# Fitting a nanobody to molybdenum cofactor biosynthesis protein B

How do you grip a surface where charged side chains surround only small nonpolar patches? This site on bacterial molybdenum cofactor biosynthesis protein B spans a charged loop, helices and a β-strand, and a binder must compensate for the water it strips from them. None of the nanobodies here has been made or assayed; all structures and outcomes are computed.

Target sequence: MKAGILTVSDRSSRGERKDASGPALRAWLTERGVNAVRIEVVPDEEDRISDVLRKWADEEGFEIILTTGGTGVSPRDVTPDATRKVVERTIPGFGERMRYRSLEKTPTAIVSRAVAGVRKTSLIINLPGSPKGAMENLEAVWDAVPHTVAKIKGDPSDCATA

Starting nanobody: DVQLVESGGGLVQAGGSLRLSCAASGFTVRDSHMYWGRQAPGKGREWVSGIYDDDGFTAYASSVKGRFTISRDNAKNTLYLQMNNLKPEDTALYYCAKEQYDGYTYSDFVPKFYWGQGTQVTVSS

The predicted pose of the binder on its target:
Amino acid sequence: MKAGILTVSDRSSRGERKDASGPALRAWLTERGVNAVRIEVVPDEEDRISDVLRKWADEEGFEIILTTGGTGVSPRDVTPDATRKVVERTIPGFGERMRYRSLEKTPTAIVSRAVAGVRKTSLIINLPGSPKGAMENLEAVWDAVPHTVAKIKGDPSDCATA
Amino acid sequence: DVQLVESGGGLVQAGGSLRLSCAASGFTVRDSHMYWGRQAPGKGREWVSGIYDDDGFTAYASSVKGRFTISRDNAKNTLYLQMNNLKPEDTALYYCAKEQYDGYTYSDFVPKFYWGQGTQVTVSS
């Protein structure tokens, strides 16, 4: 299984703060047997986010694409907007499960605009920007991820013999 | 040059505790993502815990969560792993590690680490 982690952070993209969320998510994924993980950092800019998401889905063959950051309601929080432009279908259950789990801990989780969706054979999931929030949200949905990836790849019971 | 020297390993009874140390030189522990890993005989390296330079966020493998605590002493440039309620399956060579990549923007890469020589922890039943 091949994964990409896109850290969306103005400060990290300018070299003002080391990205902690990307490495933390990579370690979390590696513990679960996902050993091919790429990390990239971009600023909170819709076109920059969507360009990477398209490249990773269309050209690099990532089965899982995780974003971290830019999921709130601040003016520069545009990750869900960029994601919606890229995906062919949304999967509301991922966002619902992540928000539900986070709302058990804090009412401010209600402002999260995180989405998940499908582009070609890639599952794209938006995660919060903090390392803790990103890991907790991914944990909340992870049991569904391998199955979803298999379904997205269209393992058809095709017309050929079984 | 980056150097990592682990110490504090030993033989301990199940249920016991040990504190591992990692003395670092050639870089600042506070400014780095730092990790503990372990390797049991005949197995690959397993991530155990990480401490991240962004406000010192800590994370743990599920097998050690609640029993192990990663910390650092910036004045001594030293990383620690407090291991409590040790079990025989915790028996391994324990390494500290620093990721070689230390930039803020990066593209495709396979993560590379500096590793120490390790310190042996043996937990008897």
């Amino acid at each position: 299984m091949k994964a990409g982690i896109l850290t969306v952070s103005d400060r990290s993209s300018r070299g003002e703060r080391k990205d902690a969320s990307g490495p933390a998510l990579r370690a979390w994924l590696t513990e679960r047997g996902v050993n091919a993980v790429r990390i990239e950092v971009v600023p909170d800019e819709e076109d920059r986010i969507s360009d990477v998401l398209r490249k990773w889905a269309d050209e690099e063959g990532f089965e899982i694409i995780l974003t971290t950051g830019g999921t709130g309601v601040s003016p520069r929080d545009v990750t869900p907007d960029a994601t919606r432009k890229v995906v062919e279908r949304t999967i509301p259950g991922f966002g619902e499960r992540m928000r539900y789990r986070s709302l058990e801990k804090t009412p401010t989780a209600i402002v999260s605009r995180a989405v998940a969706g499908v582009r070609k054979t890639s599952l794209i999931i938006n995660l919060p920007g903090s390392p803790k929030g990103a890991m907790e949200n991914l944990e909340a949905v992870w049991d569904a991820v391998p199955h979803t990836v298999a379904k997205i790849k269209g393992d058809p019971s095709d017309c050929a013999t079984a | 040059d980056v150097q990592l020297v682990e110490s504090g390993g030993g033989l301990v009874q199940a249920g016991g505790s040990l504190r591992l140390s990692c003395a670092a030189s050639g870089f600042t522990v506070r400014d780095s993502h730092m990790y503990w890993g372990r390797q049991a005989p005949g197995k690959g390296r397993e991530w155990v815990s990480g401490i991240y330079d962004d406000d010192g966020f800590t994370a743990y493998a599920s097998s050690v969560k609640g029993r192990f605590t990663i910390s650092r002493d910036n004045a001594k440039n030293t990383l620690y792993l407090q291991m409590n309620n040790l079990k025989p399956e915790d028996t391994a060579l324990y390494y500290c590690a620093k990721e070689q990549y230390d930039g803020y923007t990066y593209s495709d890469f396979v993560p590379k680490f500096y590793w120490g020589q390790g310190t042996q922890v043996t937990v008897s039943s």

Numbering runs sequentially along each chain, without an antibody scheme. All substitutions are in the binder.

## 1. Y52F/E99D/D108E

Y52F/E99D/D108E is expected to enhance affinity over the start and becomes the current lead. In CDR2, F52 still lies against target P23 and A24, though it leaves A20. In CDR3, the shorter D99 retains the salt bridge to target R26, while position 108 stays peripheral. Binder Y101 and Y106 gain contacts, and T105 forms a backbone hydrogen bond with target V41. CDR3 may be better seated, but no single substitution can take the credit.

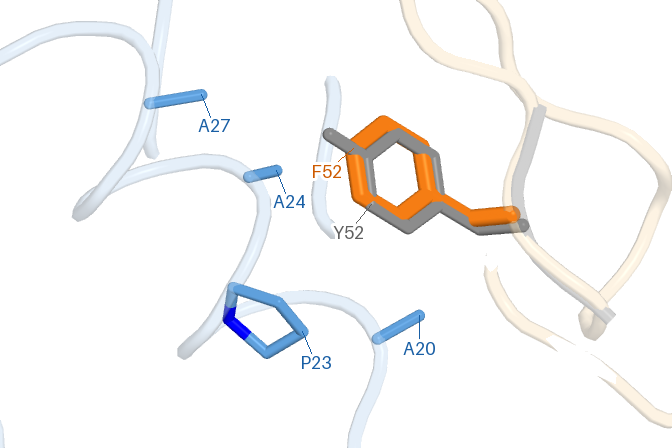
Y52F near target P23 and A24, with the old side chain gray, the new one orange and target residues blue. Throughout, dashed lines are the polar contacts of just the one model drawn; the discussion ignores those that don't recur across predictions.

## 2. Y101W/D102W/G103Y

Y101W/D102W/G103Y is predicted to be severely damaging, and no reliable binding mode emerges. In the lead, Y101 hydrogen-bonds to target D19 and rests against P23 and I39, while binder G103 pairs with the D19 backbone. Three bulkier residues probably overcrowd this turn.

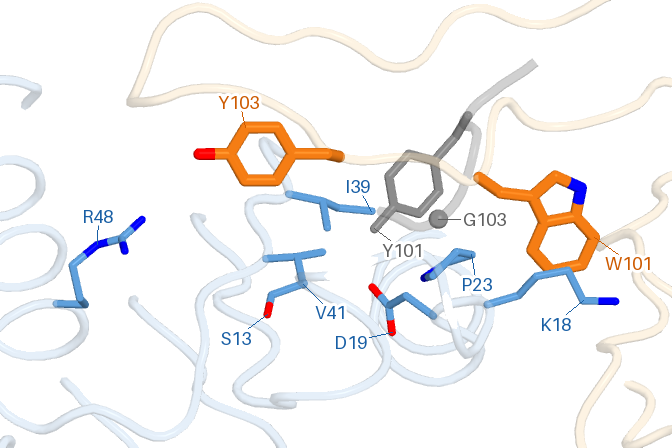
Y101W and G103Y around target K18, D19, P23 and I39.

## 3. Y35L/G103E/Y106V

Y35L/G103E/Y106V is expected to reduce affinity. L35 loses a marginal contact, and V106 still reaches target E40. E103 adds contacts with target K18 and V41 but gives up glycine's backbone-to-backbone bond with D19. Neighboring binder Y104 leaves target S12 and R17, suggesting a disturbed loop.

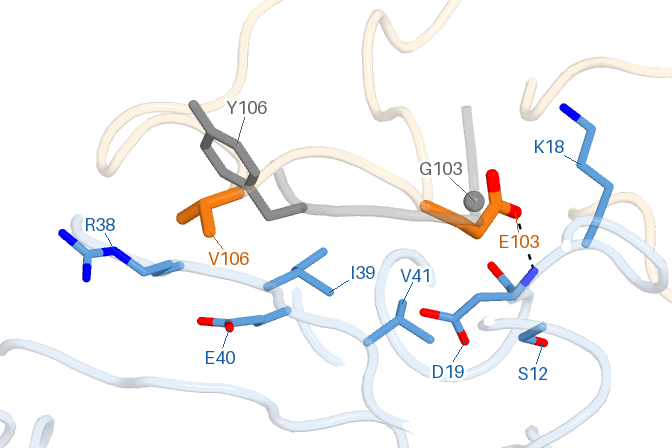
G103E and Y106V beside target K18, D19, R38 and E40.

## 4. F52L/D54Y/P111E

With F52L/D54Y/P111E, affinity is expected to fall sharply, and the binder cannot be placed with confidence. The design removes the ring against target P23 and A24, the acid paired with R17, and the proline against R26. Any of these losses could matter.

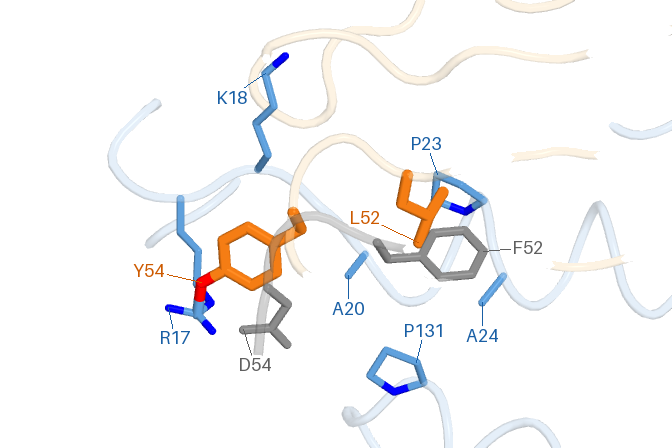
F52L and D54Y with target R17, K18, P23 and A24.

## 5. D53S/D99K

D53S/D99K is predicted to be highly damaging, leaving no dependable model of the complex. In the lead, D53 touches target K18 and D99 pairs with target R26. Lysine would put a positive charge beside that arginine, making repulsion a plausible cause.

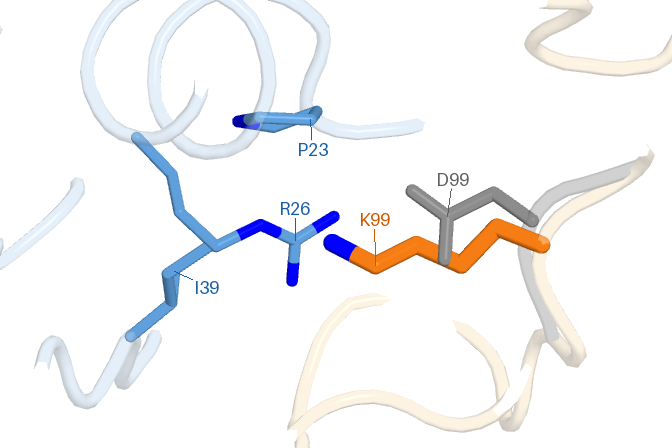
D99K overlaid on the lead's pose, near target P23, R26 and I39.

## 6. D99G/G103L

D99G/G103L is expected to reduce affinity greatly, again without a trustworthy pose. G99 cannot form the salt bridge to target R26, and L103 adds bulk where the binder backbone meets target D19. Both may contribute.

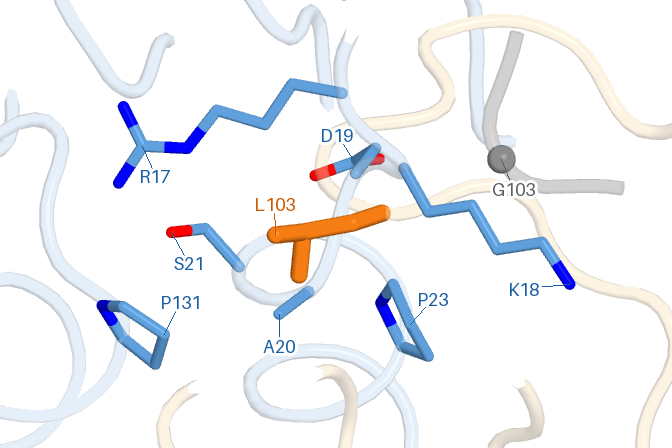
G103L overlaid on the lead's pose, beside target K18, D19 and A20.

## 7. Y101F/P111E

Y101F/P111E is predicted to be strongly damaging. F101 preserves the ring contacts but lacks the hydroxyl that bonds to target D19. E111 stays against target R26 and adds a hydrogen bond to T30. Meanwhile, binder D54 loses its salt bridge and T105 its backbone bond, so the harm may extend beyond the substituted positions.

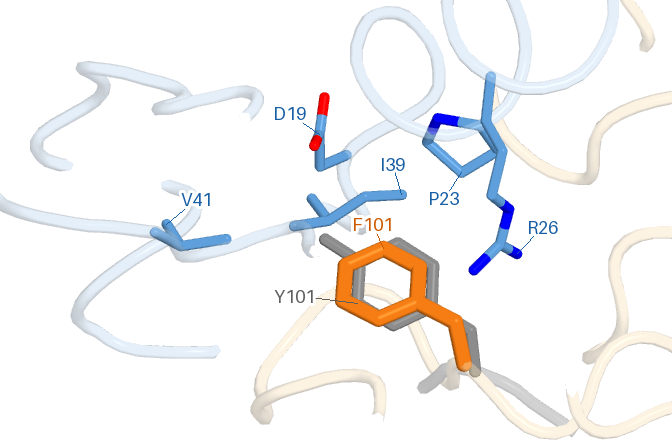
Y101F among target D19, P23 and I39.

## 8. H33M/F109Y

H33M/F109Y is predicted to be tolerated, with no clear gain, so the lead stands. In CDR1, M33 loses histidine's hydrogen bond to the target D19 backbone but still touches P23. In CDR3, Y109 keeps contact with target K2 and F62 and exchanges other packing for a backbone bond to V37. These changes may offset one another.

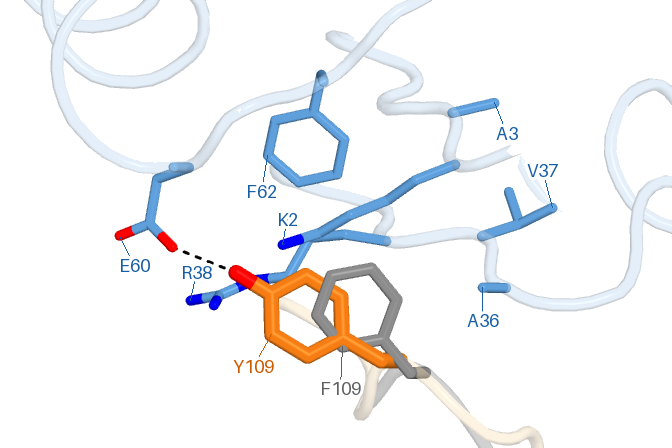
F109Y near target K2, V37, R38 and F62.

## 9. T105Y/S107T/F109D

T105Y/S107T/F109D is expected to leave affinity about unchanged and is not kept. Y105 and T107 preserve backbone bonds to target V41 and I39, although serine's bond to target R26 disappears. D109 trades aromatic packing for salt bridges with target K2 and R38.

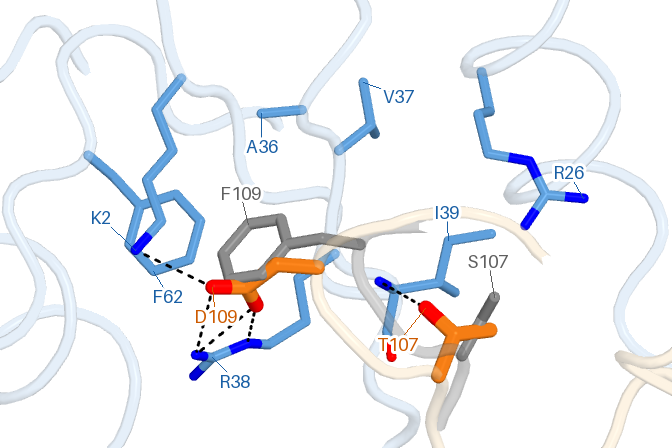
F109D and S107T with target K2, R26, R38 and I39.

## 10. S32Y/D53G

S32Y/D53G is predicted to be advantageous and becomes the current lead. Y32, in CDR1, makes no consistent target contact, and G53 only grazes target K18, which aspartate lay against. Binder F52 regains target A20, while binder D54 loses target R17 and pairs with K18. Glycine may let CDR2 relax, but the contacts do not clearly explain the gain.

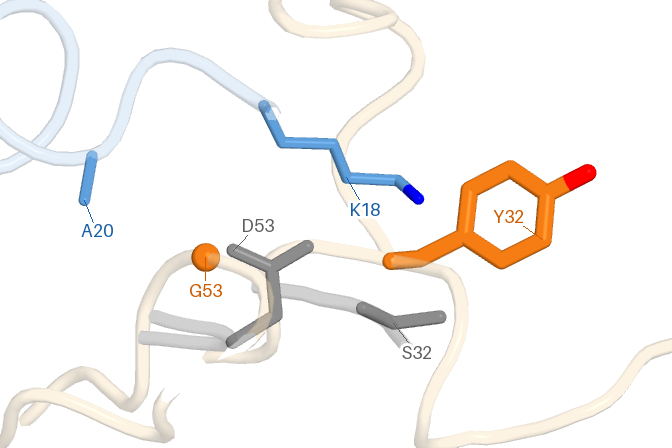
D53G and S32Y near target K18 and A20.

## 11. D54S/Y101R/G103D

A large drop in affinity is expected for D54S/Y101R/G103D. None of the new residues holds a steady contact, so the salt bridge to target K18 and the hydrogen bonds from positions 101 and 103 to target D19 vanish. Arginine might seem a natural partner for D19, but in this combination it does not replace tyrosine.

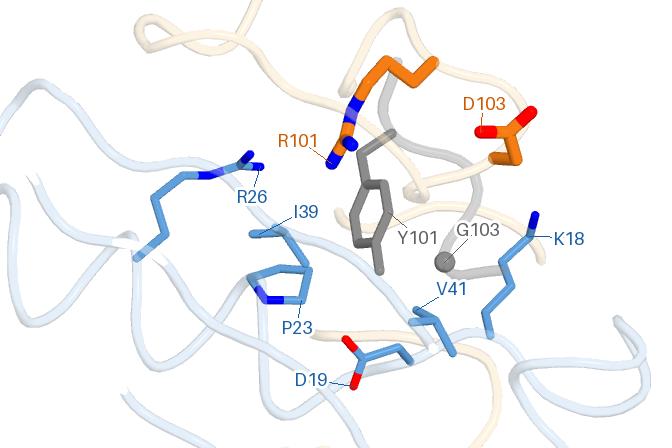
Y101R and G103D around target K18, D19 and P23.

## 12. S107T/F109D

S107T/F109D is expected to enhance affinity and is carried forward as the current lead. T107 swaps serine's bond to target R26 for an extra one to the I39 backbone. D109 keeps the backbone bond to target V37 and replaces most of the ring's packing with salt bridges to K2 and R38, which plausibly suits this basic patch. The same pair appears in the neutral design 9, so either T105Y masks its benefit there or the S32Y/D53G background matters.

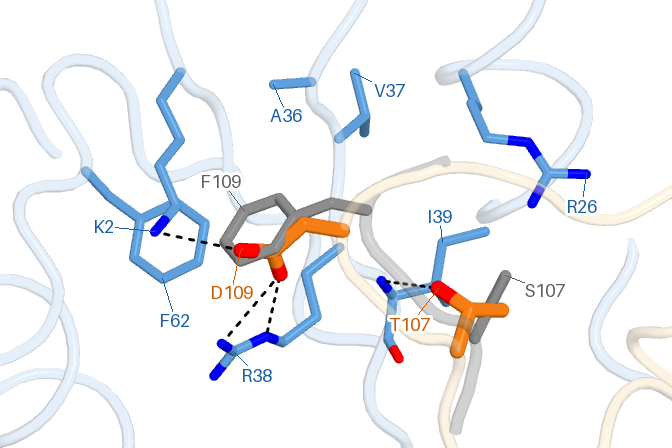
F109D and S107T beside target K2, V37, R38 and I39.

## 13. F52Y/T107S/D109F

F52Y/T107S/D109F, which restores three starting residues, is predicted to be very damaging. Y52 touches the same target residues as F52, and S107 recovers its bond to target R26. However, F109 forfeits the salt bridges, and binder Y35 loses its hydrogen bond to target R26. This agrees with design 12 without isolating any position.

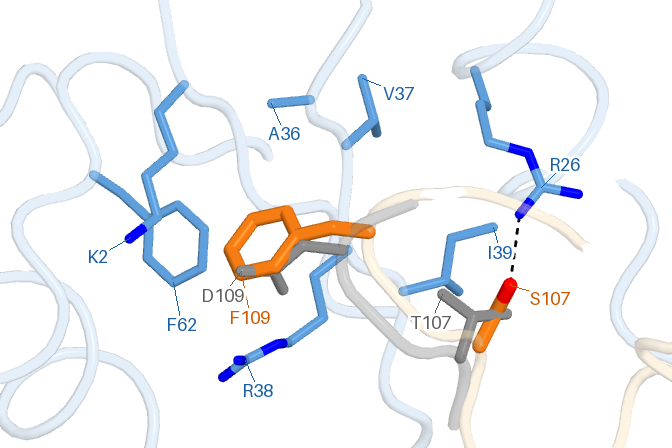
D109F and T107S with target K2, R26, R38 and I39.

## 14. D109F/F113L

D109F/F113L is expected to reduce affinity steeply. F109 loses the salt bridges and merely brushes target N35 and V37, while L113 loses a faint contact with target R26. Binder T105 and T107 also lose their backbone bonds to the target strand. Earlier leads keep those bonds with F109, so F113 may help support CDR3.

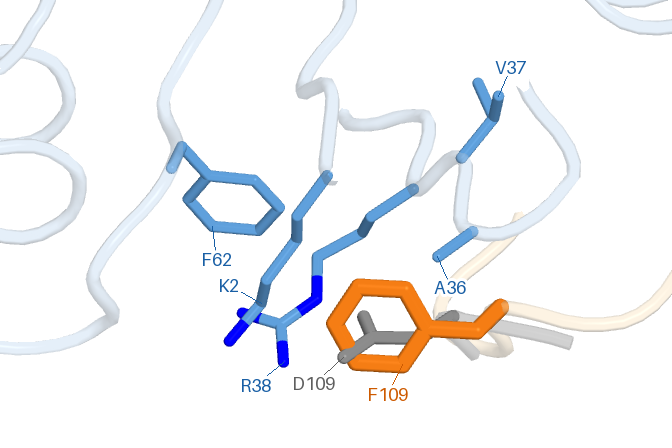
D109F near target K2, V37 and R38.

## 15. H33Y/D54Q/F113K

For H33Y/D54Q/F113K, the predicted effect is heavily damaging. Y33 abandons the bond to target D19 and lies along P23, A24 and A27. Q54 loses target K18, and K113 makes no lasting contact. The binder shifts, possibly to accommodate the larger ring, and framework S62 loses its backbone bond to target E31.

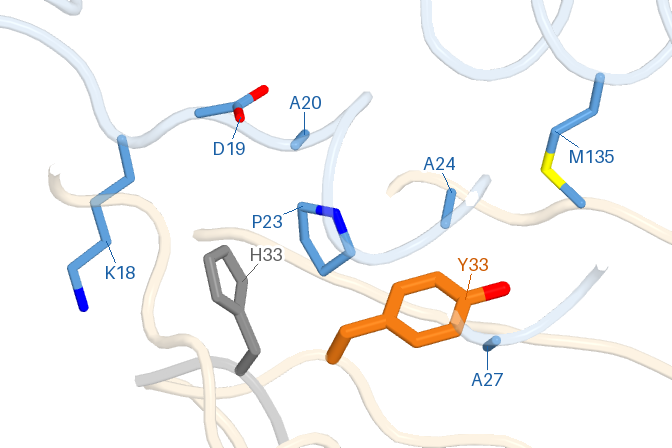
H33Y beside target D19, P23, A24 and A27.

## 16. D55G/Y104S

D55G/Y104S is expected to reduce affinity markedly. G55 gives up the salt bridge to target R17, and S104 no longer covers target G15, R17 and K18 as tyrosine does. Both substitutions probably loosen the hold on the same loop.

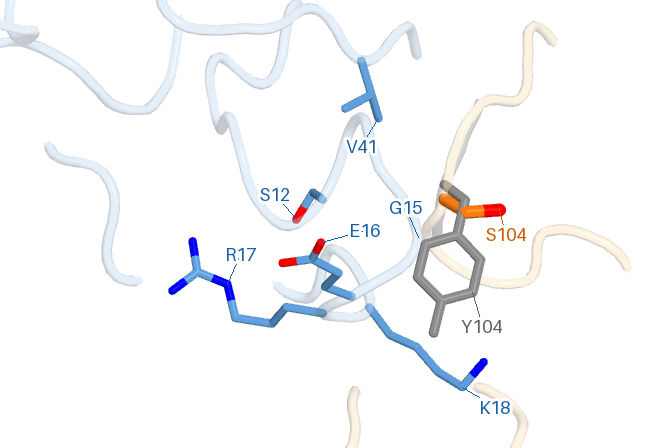
Y104S with target G15, R17 and K18.

## What this target wants

Design 12 is the best overall, with predicted binding far better than the start. It carries S32Y/Y52F/D53G/E99D/S107T/D108E/F109D.

Final nanobody: DVQLVESGGGLVQAGGSLRLSCAASGFTVRDYHMYWGRQAPGKGREWVSGIFGDDGFTAYASSVKGRFTISRDNAKNTLYLQMNNLKPEDTALYYCAKDQYDGYTYTEDVPKFYWGQGTQVTVSS

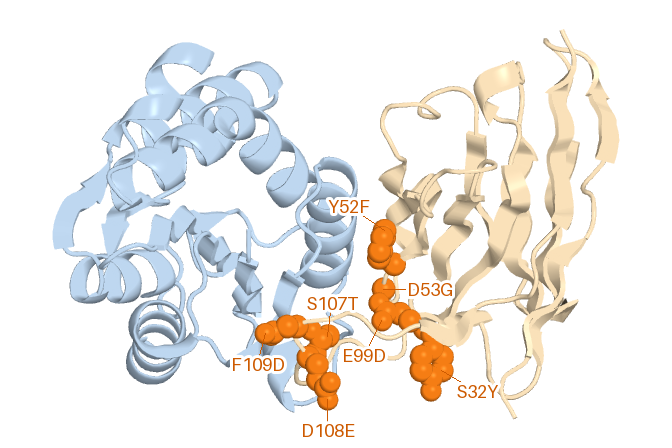
The final complex, with the target pale blue, the binder pale orange and side chains that differ from the start as orange spheres.

Because substitutions come in groups, preferences at single positions are inferences. The predictions favor acids facing the target's basic residues: binder D54 at K18, D55 at R17, D99 at R26, and D109 at K2 and R38. They also favor aromatic packing, with binder F52 and F57 on the helices, Y104 on the loop, and Y101 offering its hydroxyl to target D19. Binder positions 105, 107 and 109 pair with the target strand through their backbones and accept some side-chain variety.

The modelled results argue for keeping glycine at binder position 103, and more tentatively P111 and F113. They disfavor crowding the 101–103 turn, removing or reversing the salt-bridging acids, and shrinking Y104.